# Fitting a Minibinder to a Rhizobium Toxin

A surface that mixes charged and greasy side chains poses a chemical dilemma: covering the greasy ones is favorable, but stripping water from the charges is costly. That was the problem facing a 93-residue minibinder against our target, a toxin from Rhizobium. Everything said here about structures and binding was computed, not measured.

The target sequence: MAAYRLTQTADARLSGIYEYSHLTFGEAQADAYLIDLHRIFELLAETPFMGRDCSELGTGLRRILHRRHVAFYRIMPEGVLIVYIIGADQLPEKHLRPDQ

The starting binder: DEKKKKIEKMKNRLIFFEPGSDVDPEGYAASIYEVLKKAGVSNDEIEKVFEEAFEAFKKRYAGASPNAGEWIKEAEEIYNSAKKIIEEAKKRQ

Predicted structure:
């Protein structure tokens, strides 16, 4: 079965995202967002080429934007490895679709 | 059955993917194609899944935003990529 794993760095970032979300929006919204992020990682593990190639930032690196965050990952034989997570506002807007 | 569940799951992913999420159309189509092939779905039925998903996506977003045209074009790229993949697969049979 396809699975995802997080590096120590990505896992720490998720904890930070949860803490910020909890303090800013409350427990219910923070919980829902974290569950949603994990769901996206499960999707990536099953459909690993879904994200865009970004090898210019690291060999074999791919990325996907979801809501307020960008996840960087590599394809592994058994799924994907989530390498790093950043806020969507930390990418130049030319890498994101124009606002709807 | 498990085949039908897999078809439903992949069709829903195609209908409800988030527009503007930086999806690679060719990669996404290929990944979904492989999931369905592994589940034993025929090439003709896989093509129908992508076609029905694209039509449903268009209905979902028609008039939904000034950017709906761009979003529908993104979904169309996925469907066109799937058609190419399936066409190549049929040549090998």

The starting binder had no reliably predicted position on the toxin. Each round was compared with the parent, the best design up to that point.

## 1. Val23Met

As for Val23Met, the binder ended up binding worse in the prediction. This loop side chain became longer and more flexible, but neither version docked convincingly, so contacts offered no explanation.

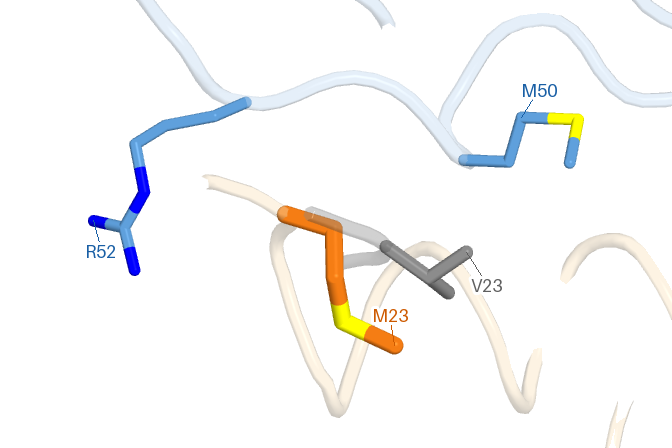
Val23Met is shown near target Met50 and Arg52, with the old side chain gray, the new one orange and target residues blue. The close-ups each come from a single predicted structure, whose polar contacts are dashed; the text goes by what most predictions agree on, which may be fewer bonds.

## 2. Tyr28Phe

The Tyr28Phe variant was expected to bind on par with the parent. Removing this hydroxyl from helix 2 left the docking unresolved, and the tyrosine stayed.

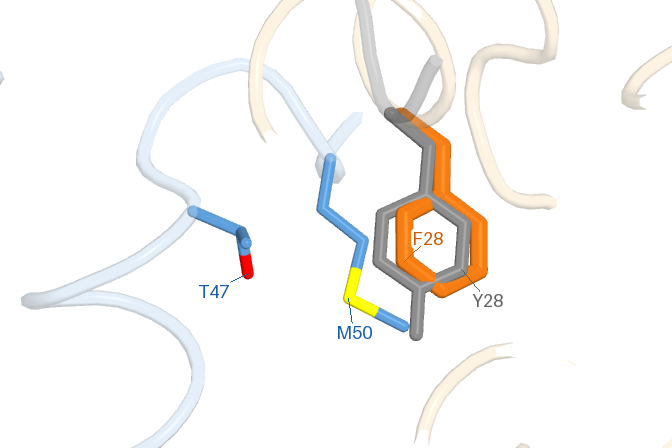
Tyr28Phe appears beside target Thr47 and Met50.

## 3. Lys9Ser

Modeling suggested that, upon Lys9Ser, affinity stayed about the same. Helix 1 gave up a positive charge without the binder finding a definite position, and the substitution was dropped.

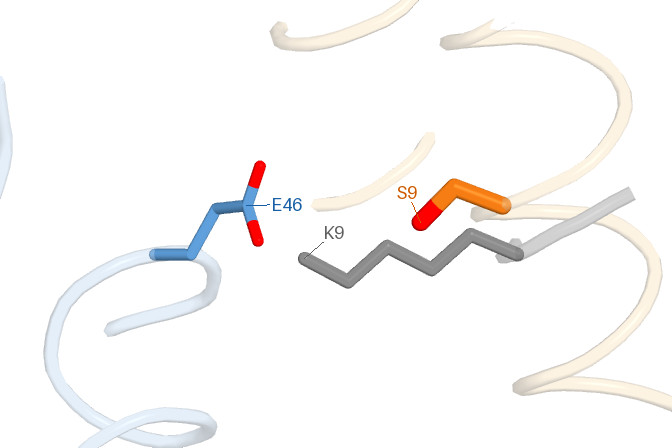
Lys9Ser is drawn with target Glu46.

## 4. Gly20Glu/Val23Lys/Trp71Asp

With Gly20Glu/Val23Lys/Trp71Asp, predicted binding ended up worse. Two charges entered the loop and a third replaced a large aromatic in helix 4. No trustworthy interface emerged to show which mattered.

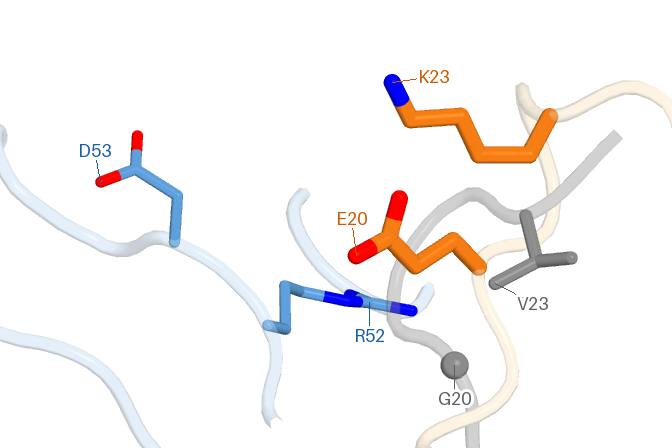
Gly20Glu/Val23Lys is shown near target Arg52 and Asp53, with the old binder laid onto the new pose.

## 5. Arg13Val/Gly27Met/Glu74Gln

The Arg13Val/Gly27Met/Glu74Gln variant was predicted to bind more weakly than the parent. Helices 1 and 4 each lost a charge and helix 2 gained bulk, but placement remained uncertain.

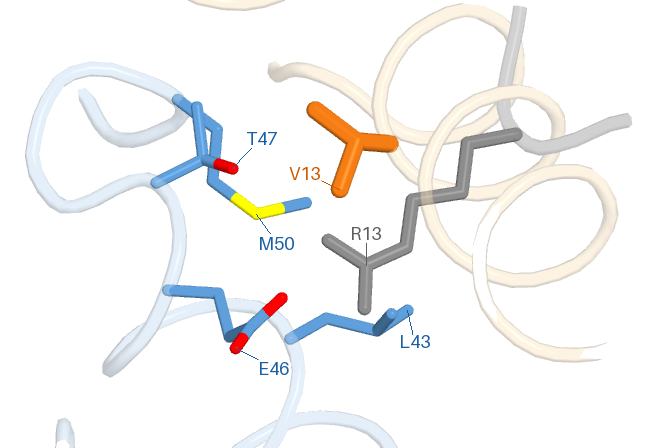
Arg13Val appears with target Leu43, Glu46, Thr47 and Met50.

## 6. Arg13Trp/Gly20Arg/Gly27Trp

Modeling suggested that Arg13Trp/Gly20Arg/Gly27Trp cost the binder affinity. Large rings on helices 1 and 2 and an arginine in the loop produced no dependable docking. The starting design remained the parent.

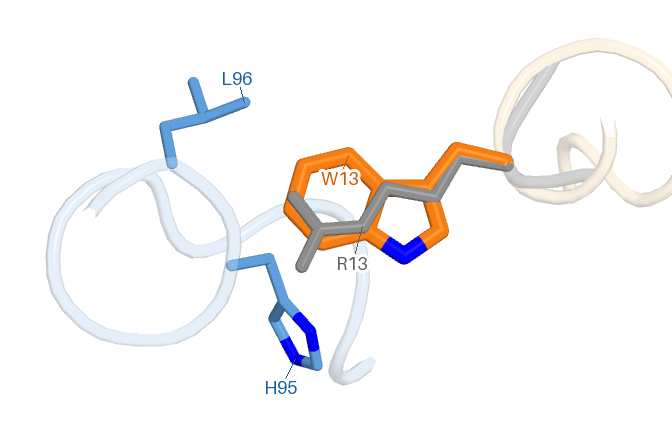
Arg13Trp is shown near target His95 and Leu96, with the old binder laid onto the new pose.

## 7. Arg13Glu

As for Arg13Glu, the binder ended up with far better predicted binding, and a well-defined interface appeared. From helix 1, Glu13 formed a salt bridge with target Arg39 and rested against target Leu43. Reversing the charge plausibly turned repulsion from that arginine into attraction. This variant became the parent.

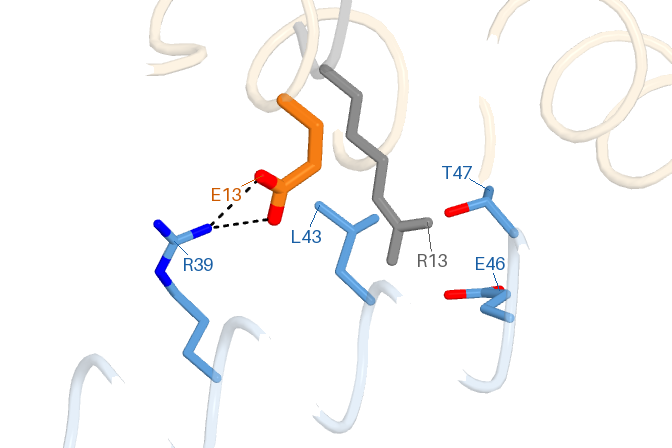
Arg13Glu is drawn with target Arg39, Leu43, Glu46 and Thr47.

## 8. Met10Trp/Ser21Ile/Tyr28Phe

The Met10Trp/Ser21Ile/Tyr28Phe variant was expected to bind more weakly. In helix 1, Met10 had grazed target Glu46 and Thr47, whereas tryptophan pressed against both and Leu43. Loop residue 21 exchanged a backbone hydrogen bond with target Leu65 for packing against Ile64. Binder residue 28 still lay against target Thr47 and Met50.

Elsewhere, binder Lys6 and Glu13 lost their respective salt bridges to target Glu46 and Arg39, and binder Glu18 left target His66. The added packing apparently did not repay those losses.

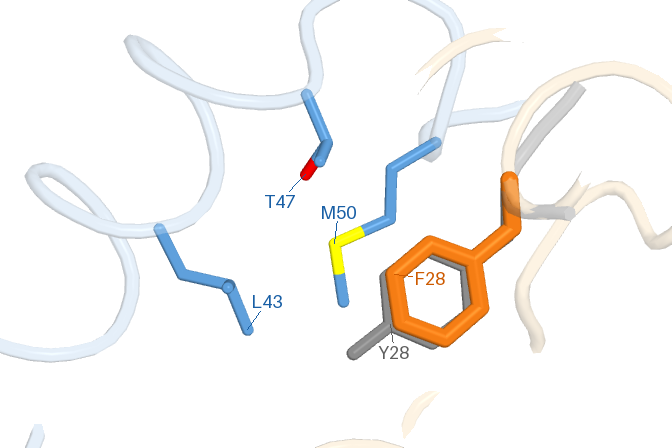
Tyr28Phe appears with target Leu43, Thr47 and Met50.

## 9. Glu18Asp/Ser31Ile/Ile32Ser

Modeling suggested that, upon Glu18Asp/Ser31Ile/Ile32Ser, the binder lost a great deal of affinity, along with its defined position. In the parent, loop residue Glu18 leaned on target His66. In helix 2, Ile32 brushed target Thr47, while Ser31 sat against that threonine and hydrogen-bonded to the backbone of target Phe49. Isoleucine has no hydroxyl for that bond, one possible cause of the loss.

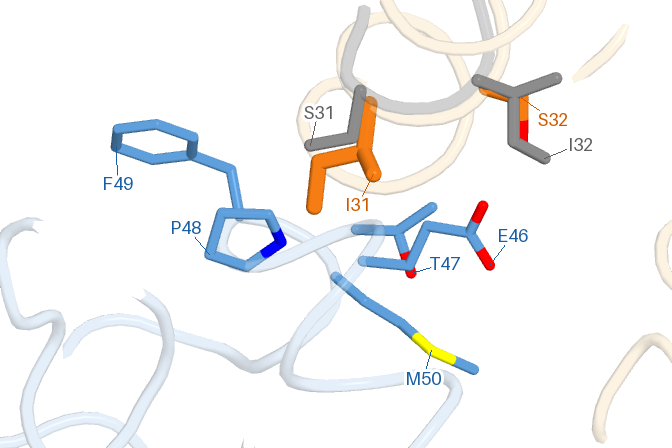
Ser31Ile/Ile32Ser is shown near target Glu46 through Met50, with the variant laid onto the parent's pose.

## 10. Glu18Phe/Tyr28Phe/Ser31Asn

With Glu18Phe/Tyr28Phe/Ser31Asn, computed binding ended up far worse, and the docking became uncertain. All three original residues had touched the target, together covering its Thr47, Phe49, Met50 and His66. Asparagine can hydrogen-bond but may have been too large for the serine's place, although its effect was not isolated.

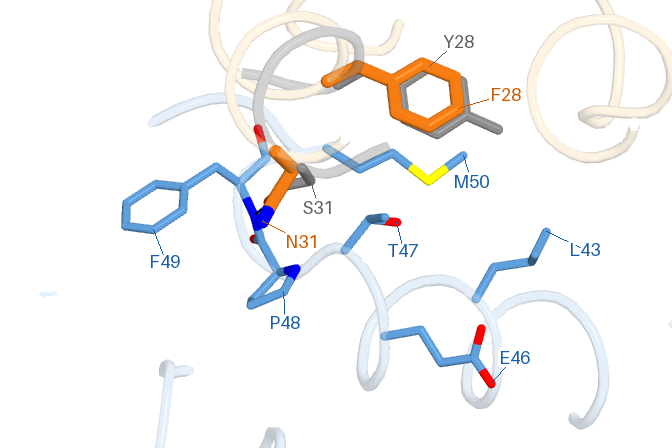
Tyr28Phe/Ser31Asn appears with target Leu43 and Glu46 through Met50.

## 11. Ala68Ser

The Ala68Ser variant was expected to bind about as well as the parent. Neither side chain at this helix 4 position made lasting contact with the toxin, and the parent was unchanged.

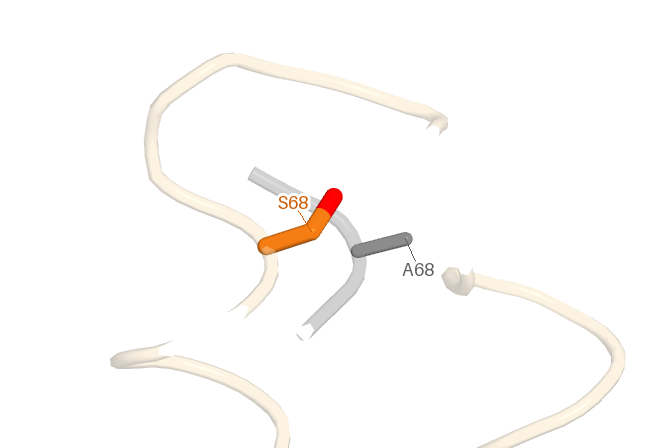
Ala68Ser is shown with no target residue close enough to draw.

## 12. Asp24His

Modeling suggested that, upon Asp24His, the binder lost affinity. This loop residue kept its backbone hydrogen bond with target Met50 and its packing against Arg52, but lost its salt bridge to target Arg62. Since this was a lone substitution, the missing negative charge was the likeliest explanation.

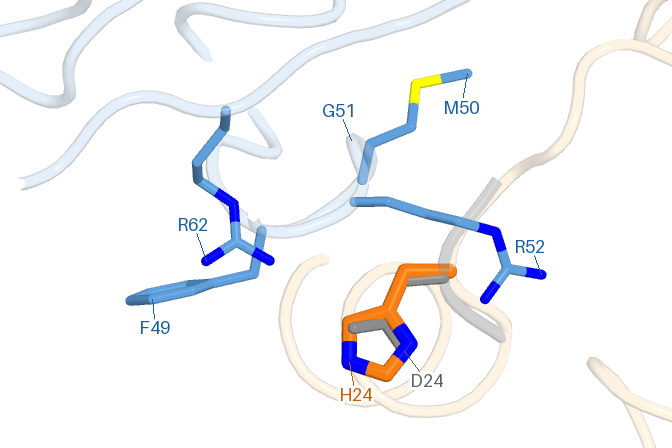
Asp24His is drawn with target Phe49 through Arg52, and Arg62.

## 13. Glu18Gln/Val23Ile/Ser31His

As for Glu18Gln/Val23Ile/Ser31His, predicted binding ended up far worse, with no clear placement. The parent's Val23 had nestled against target Met50 and made a backbone hydrogen bond to Arg52. Extra bulk there, or at binder position 31 beside target Thr47 and Phe49, may have crowded the interface. Neutralizing binder Glu18 could also have contributed.

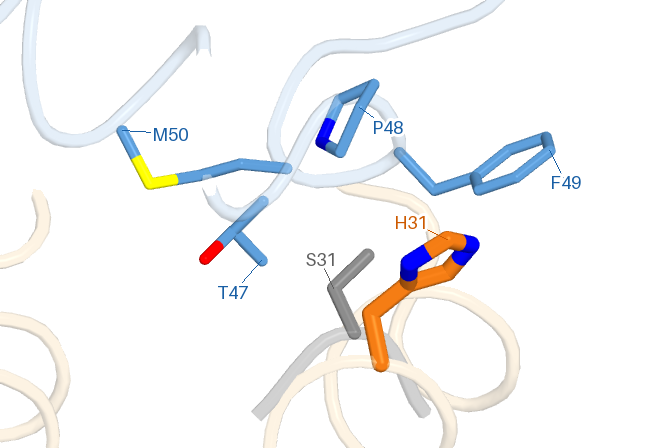
Ser31His appears beside target Thr47, Pro48, Phe49 and Met50.

## 14. Tyr33Phe/Ser65Gly/Ala75Leu

The Tyr33Phe/Ser65Gly/Ala75Leu variant was predicted to bind more strongly, and became the parent. These positions, in helix 2, a loop and helix 4, had no persistent target contact before or after, and binder Glu18 even lost its contact with target His66. Contacts therefore did not explain the gain, though better packing within the binder was a possibility.

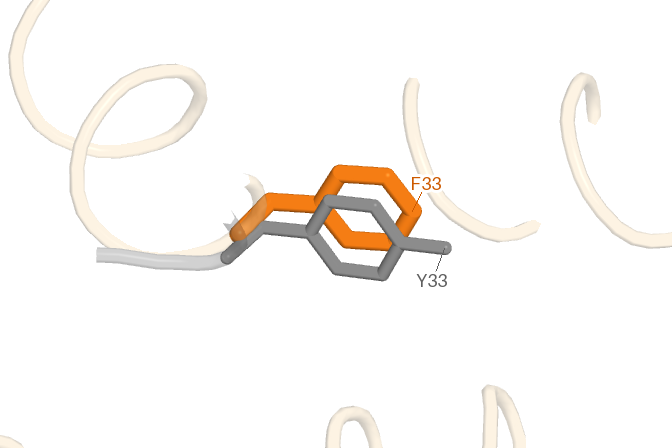
Tyr33Phe is shown with no target residue near enough to include.

## 15. Asp22Glu/Val23Ser/Val35Tyr

Modeling suggested a large loss of affinity upon Asp22Glu/Val23Ser/Val35Tyr, and the binder no longer docked reliably. Its loop residue Asp22 had formed salt bridges with target Arg52 and Arg63, made a backbone hydrogen bond to Arg52, and touched Leu96. Lengthening it may have upset that geometry. Meanwhile, Ser23 offered target Met50 less greasy surface, and a bulky tyrosine replaced the helix 2 valine that had met target Glu46.

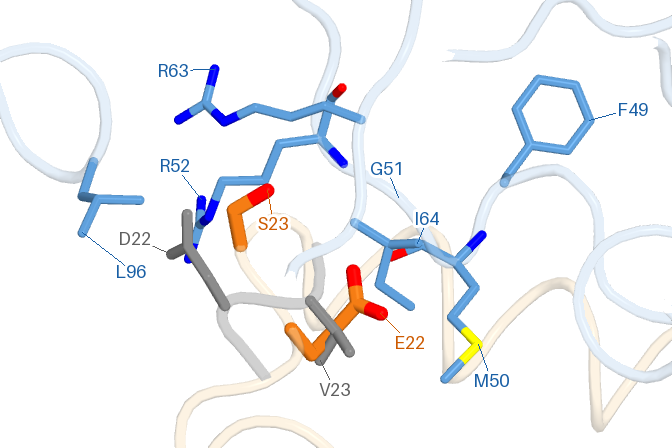
Asp22Glu/Val23Ser is laid onto the parent's pose, near target residues including Met50, Arg52, Arg63 and Leu96.

## 16. Asp22Arg/Val23Lys/Tyr28Val

With Asp22Arg/Val23Lys/Tyr28Val, modeled binding ended up far worse, leaving no credible interface. Two positive charges arrived where the loop had met target Arg52 and Arg63, presumably causing repulsion. The binder also lost the ring that had covered target Thr47 and Met50.

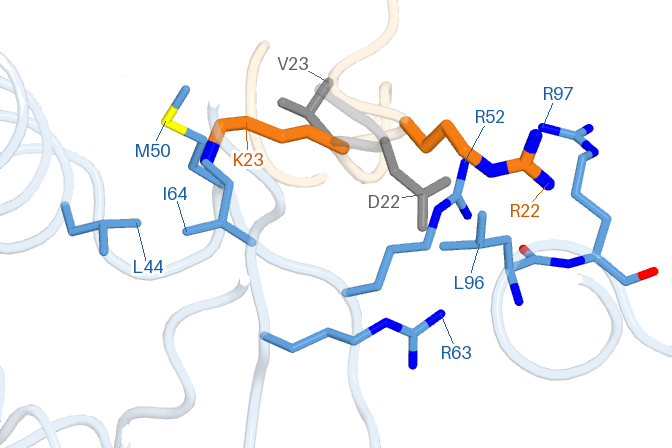
Asp22Arg/Val23Lys is laid onto the parent's pose, near target residues including Met50, Arg52, Arg63 and Arg97.

## 17. Glu13Arg/Gly65Ser/Glu70Lys

The Glu13Arg/Gly65Ser/Glu70Lys variant was expected to bind more weakly than the parent. The restored Arg13 still touched target Leu43, but paired with target Glu46 instead of Arg39. Arginine could thus be accommodated, though perhaps less favorably. Binder positions 65 and 70 made no sustained target contact, but may have contributed indirectly.

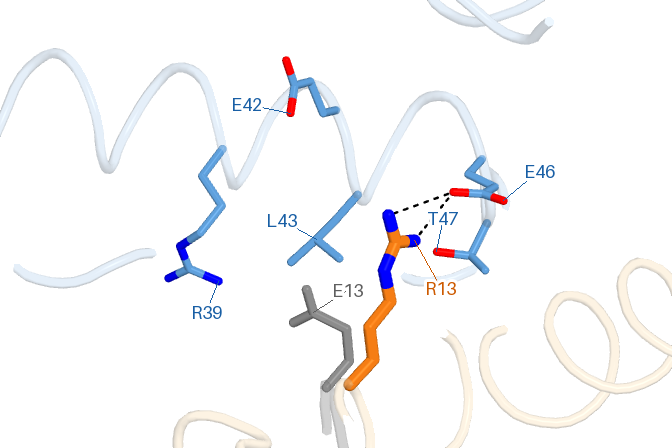
Glu13Arg is drawn with target Arg39, Glu42, Leu43, Glu46 and Thr47.

## 18. Asp24His/Gly27Gln/Tyr28Asp

Modeling suggested that, upon Asp24His/Gly27Gln/Tyr28Asp, affinity fell sharply and the docking became indefinite. Asp24His, beside target Met50 and Arg52, had already been unfavorable alone. Glutamine added bulk where Gly27 had skimmed target Phe49 and Met50, and Asp28 put a charge where a ring had met target Thr47 and Met50. Either might have deepened the loss.

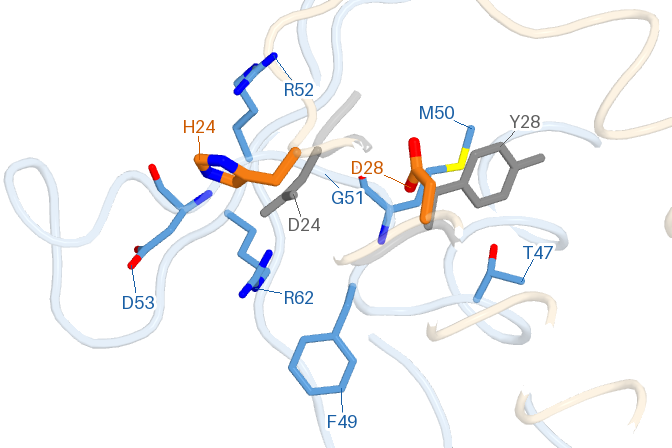
Asp24His/Tyr28Asp is laid onto the parent's pose, near target residues including Thr47, Met50, Arg52 and Arg62.

## 19. Phe17Leu/Ala68Ser/Ile86Val

As for Phe17Leu/Ala68Ser/Ile86Val, the binder ended up with better predicted binding, and all three were kept. In the loop, Leu17 lightly brushed target Met50, whereas phenylalanine had made no regular contact. Both helix 4 positions stayed out of the interface, and binder Ser21 lost its backbone hydrogen bond with target Leu65. These contacts hardly explained the gain, and Ala68Ser alone had been neutral in an earlier parent.

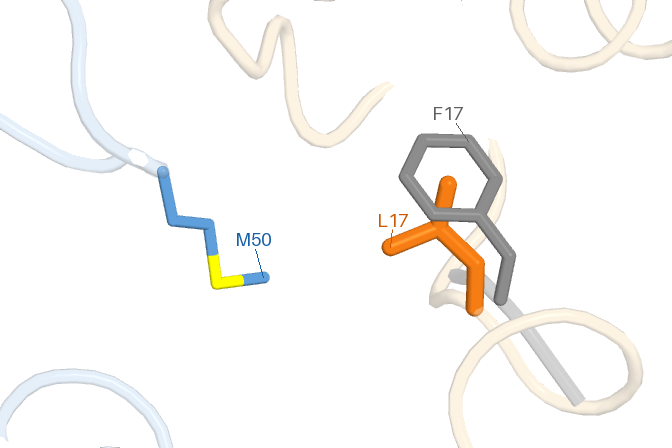
Phe17Leu appears beside target Met50.

## What this target wanted

Round 19 gave the best design, predicted to bind far better than the start. It carried Arg13Glu/Phe17Leu/Tyr33Phe/Ser65Gly/Ala68Ser/Ala75Leu/Ile86Val.

The final sequence: DEKKKKIEKMKNELIFLEPGSDVDPEGYAASIFEVLKKAGVSNDEIEKVFEEAFEAFKKRYAGAGPNSGEWIKELEEIYNSAKKIVEEAKKRQ

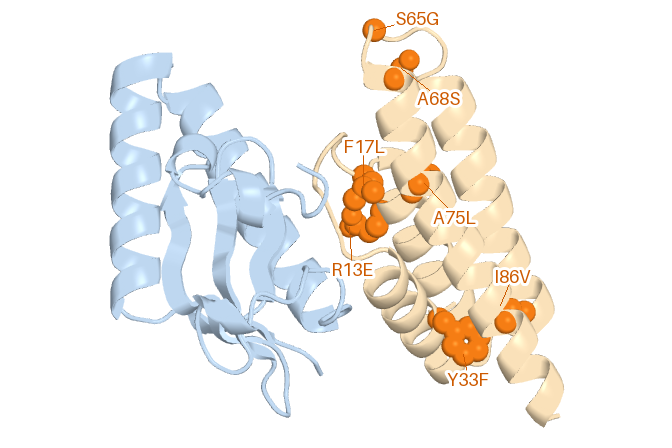
The final complex is shown with the target pale blue, the binder pale orange and side chains that differ from the start as orange spheres.

The predictions favored acidic side chains facing the target's arginines. In the confidently modeled final interface, binder Glu13, Asp22 and Asp24 paired with target Arg39, Arg52 and Arg62, respectively, and single substitutions supported the choices at 13 and 24. Binder Lys6 and Lys9 paired with target Glu46, while binder Glu18 lay against target His66 and Arg67.

Around target Thr47 through Arg52, the predictions favored a close fit: a compact valine at binder position 23, an aromatic ring at 28, a small hydrogen-bonding serine at 31, and backbone hydrogen bonds from loop residues 22 to 24. They disfavored positive charge in that loop, loss of the ring at 28, and added bulk at 27 or 31, although those warnings came from combined substitutions.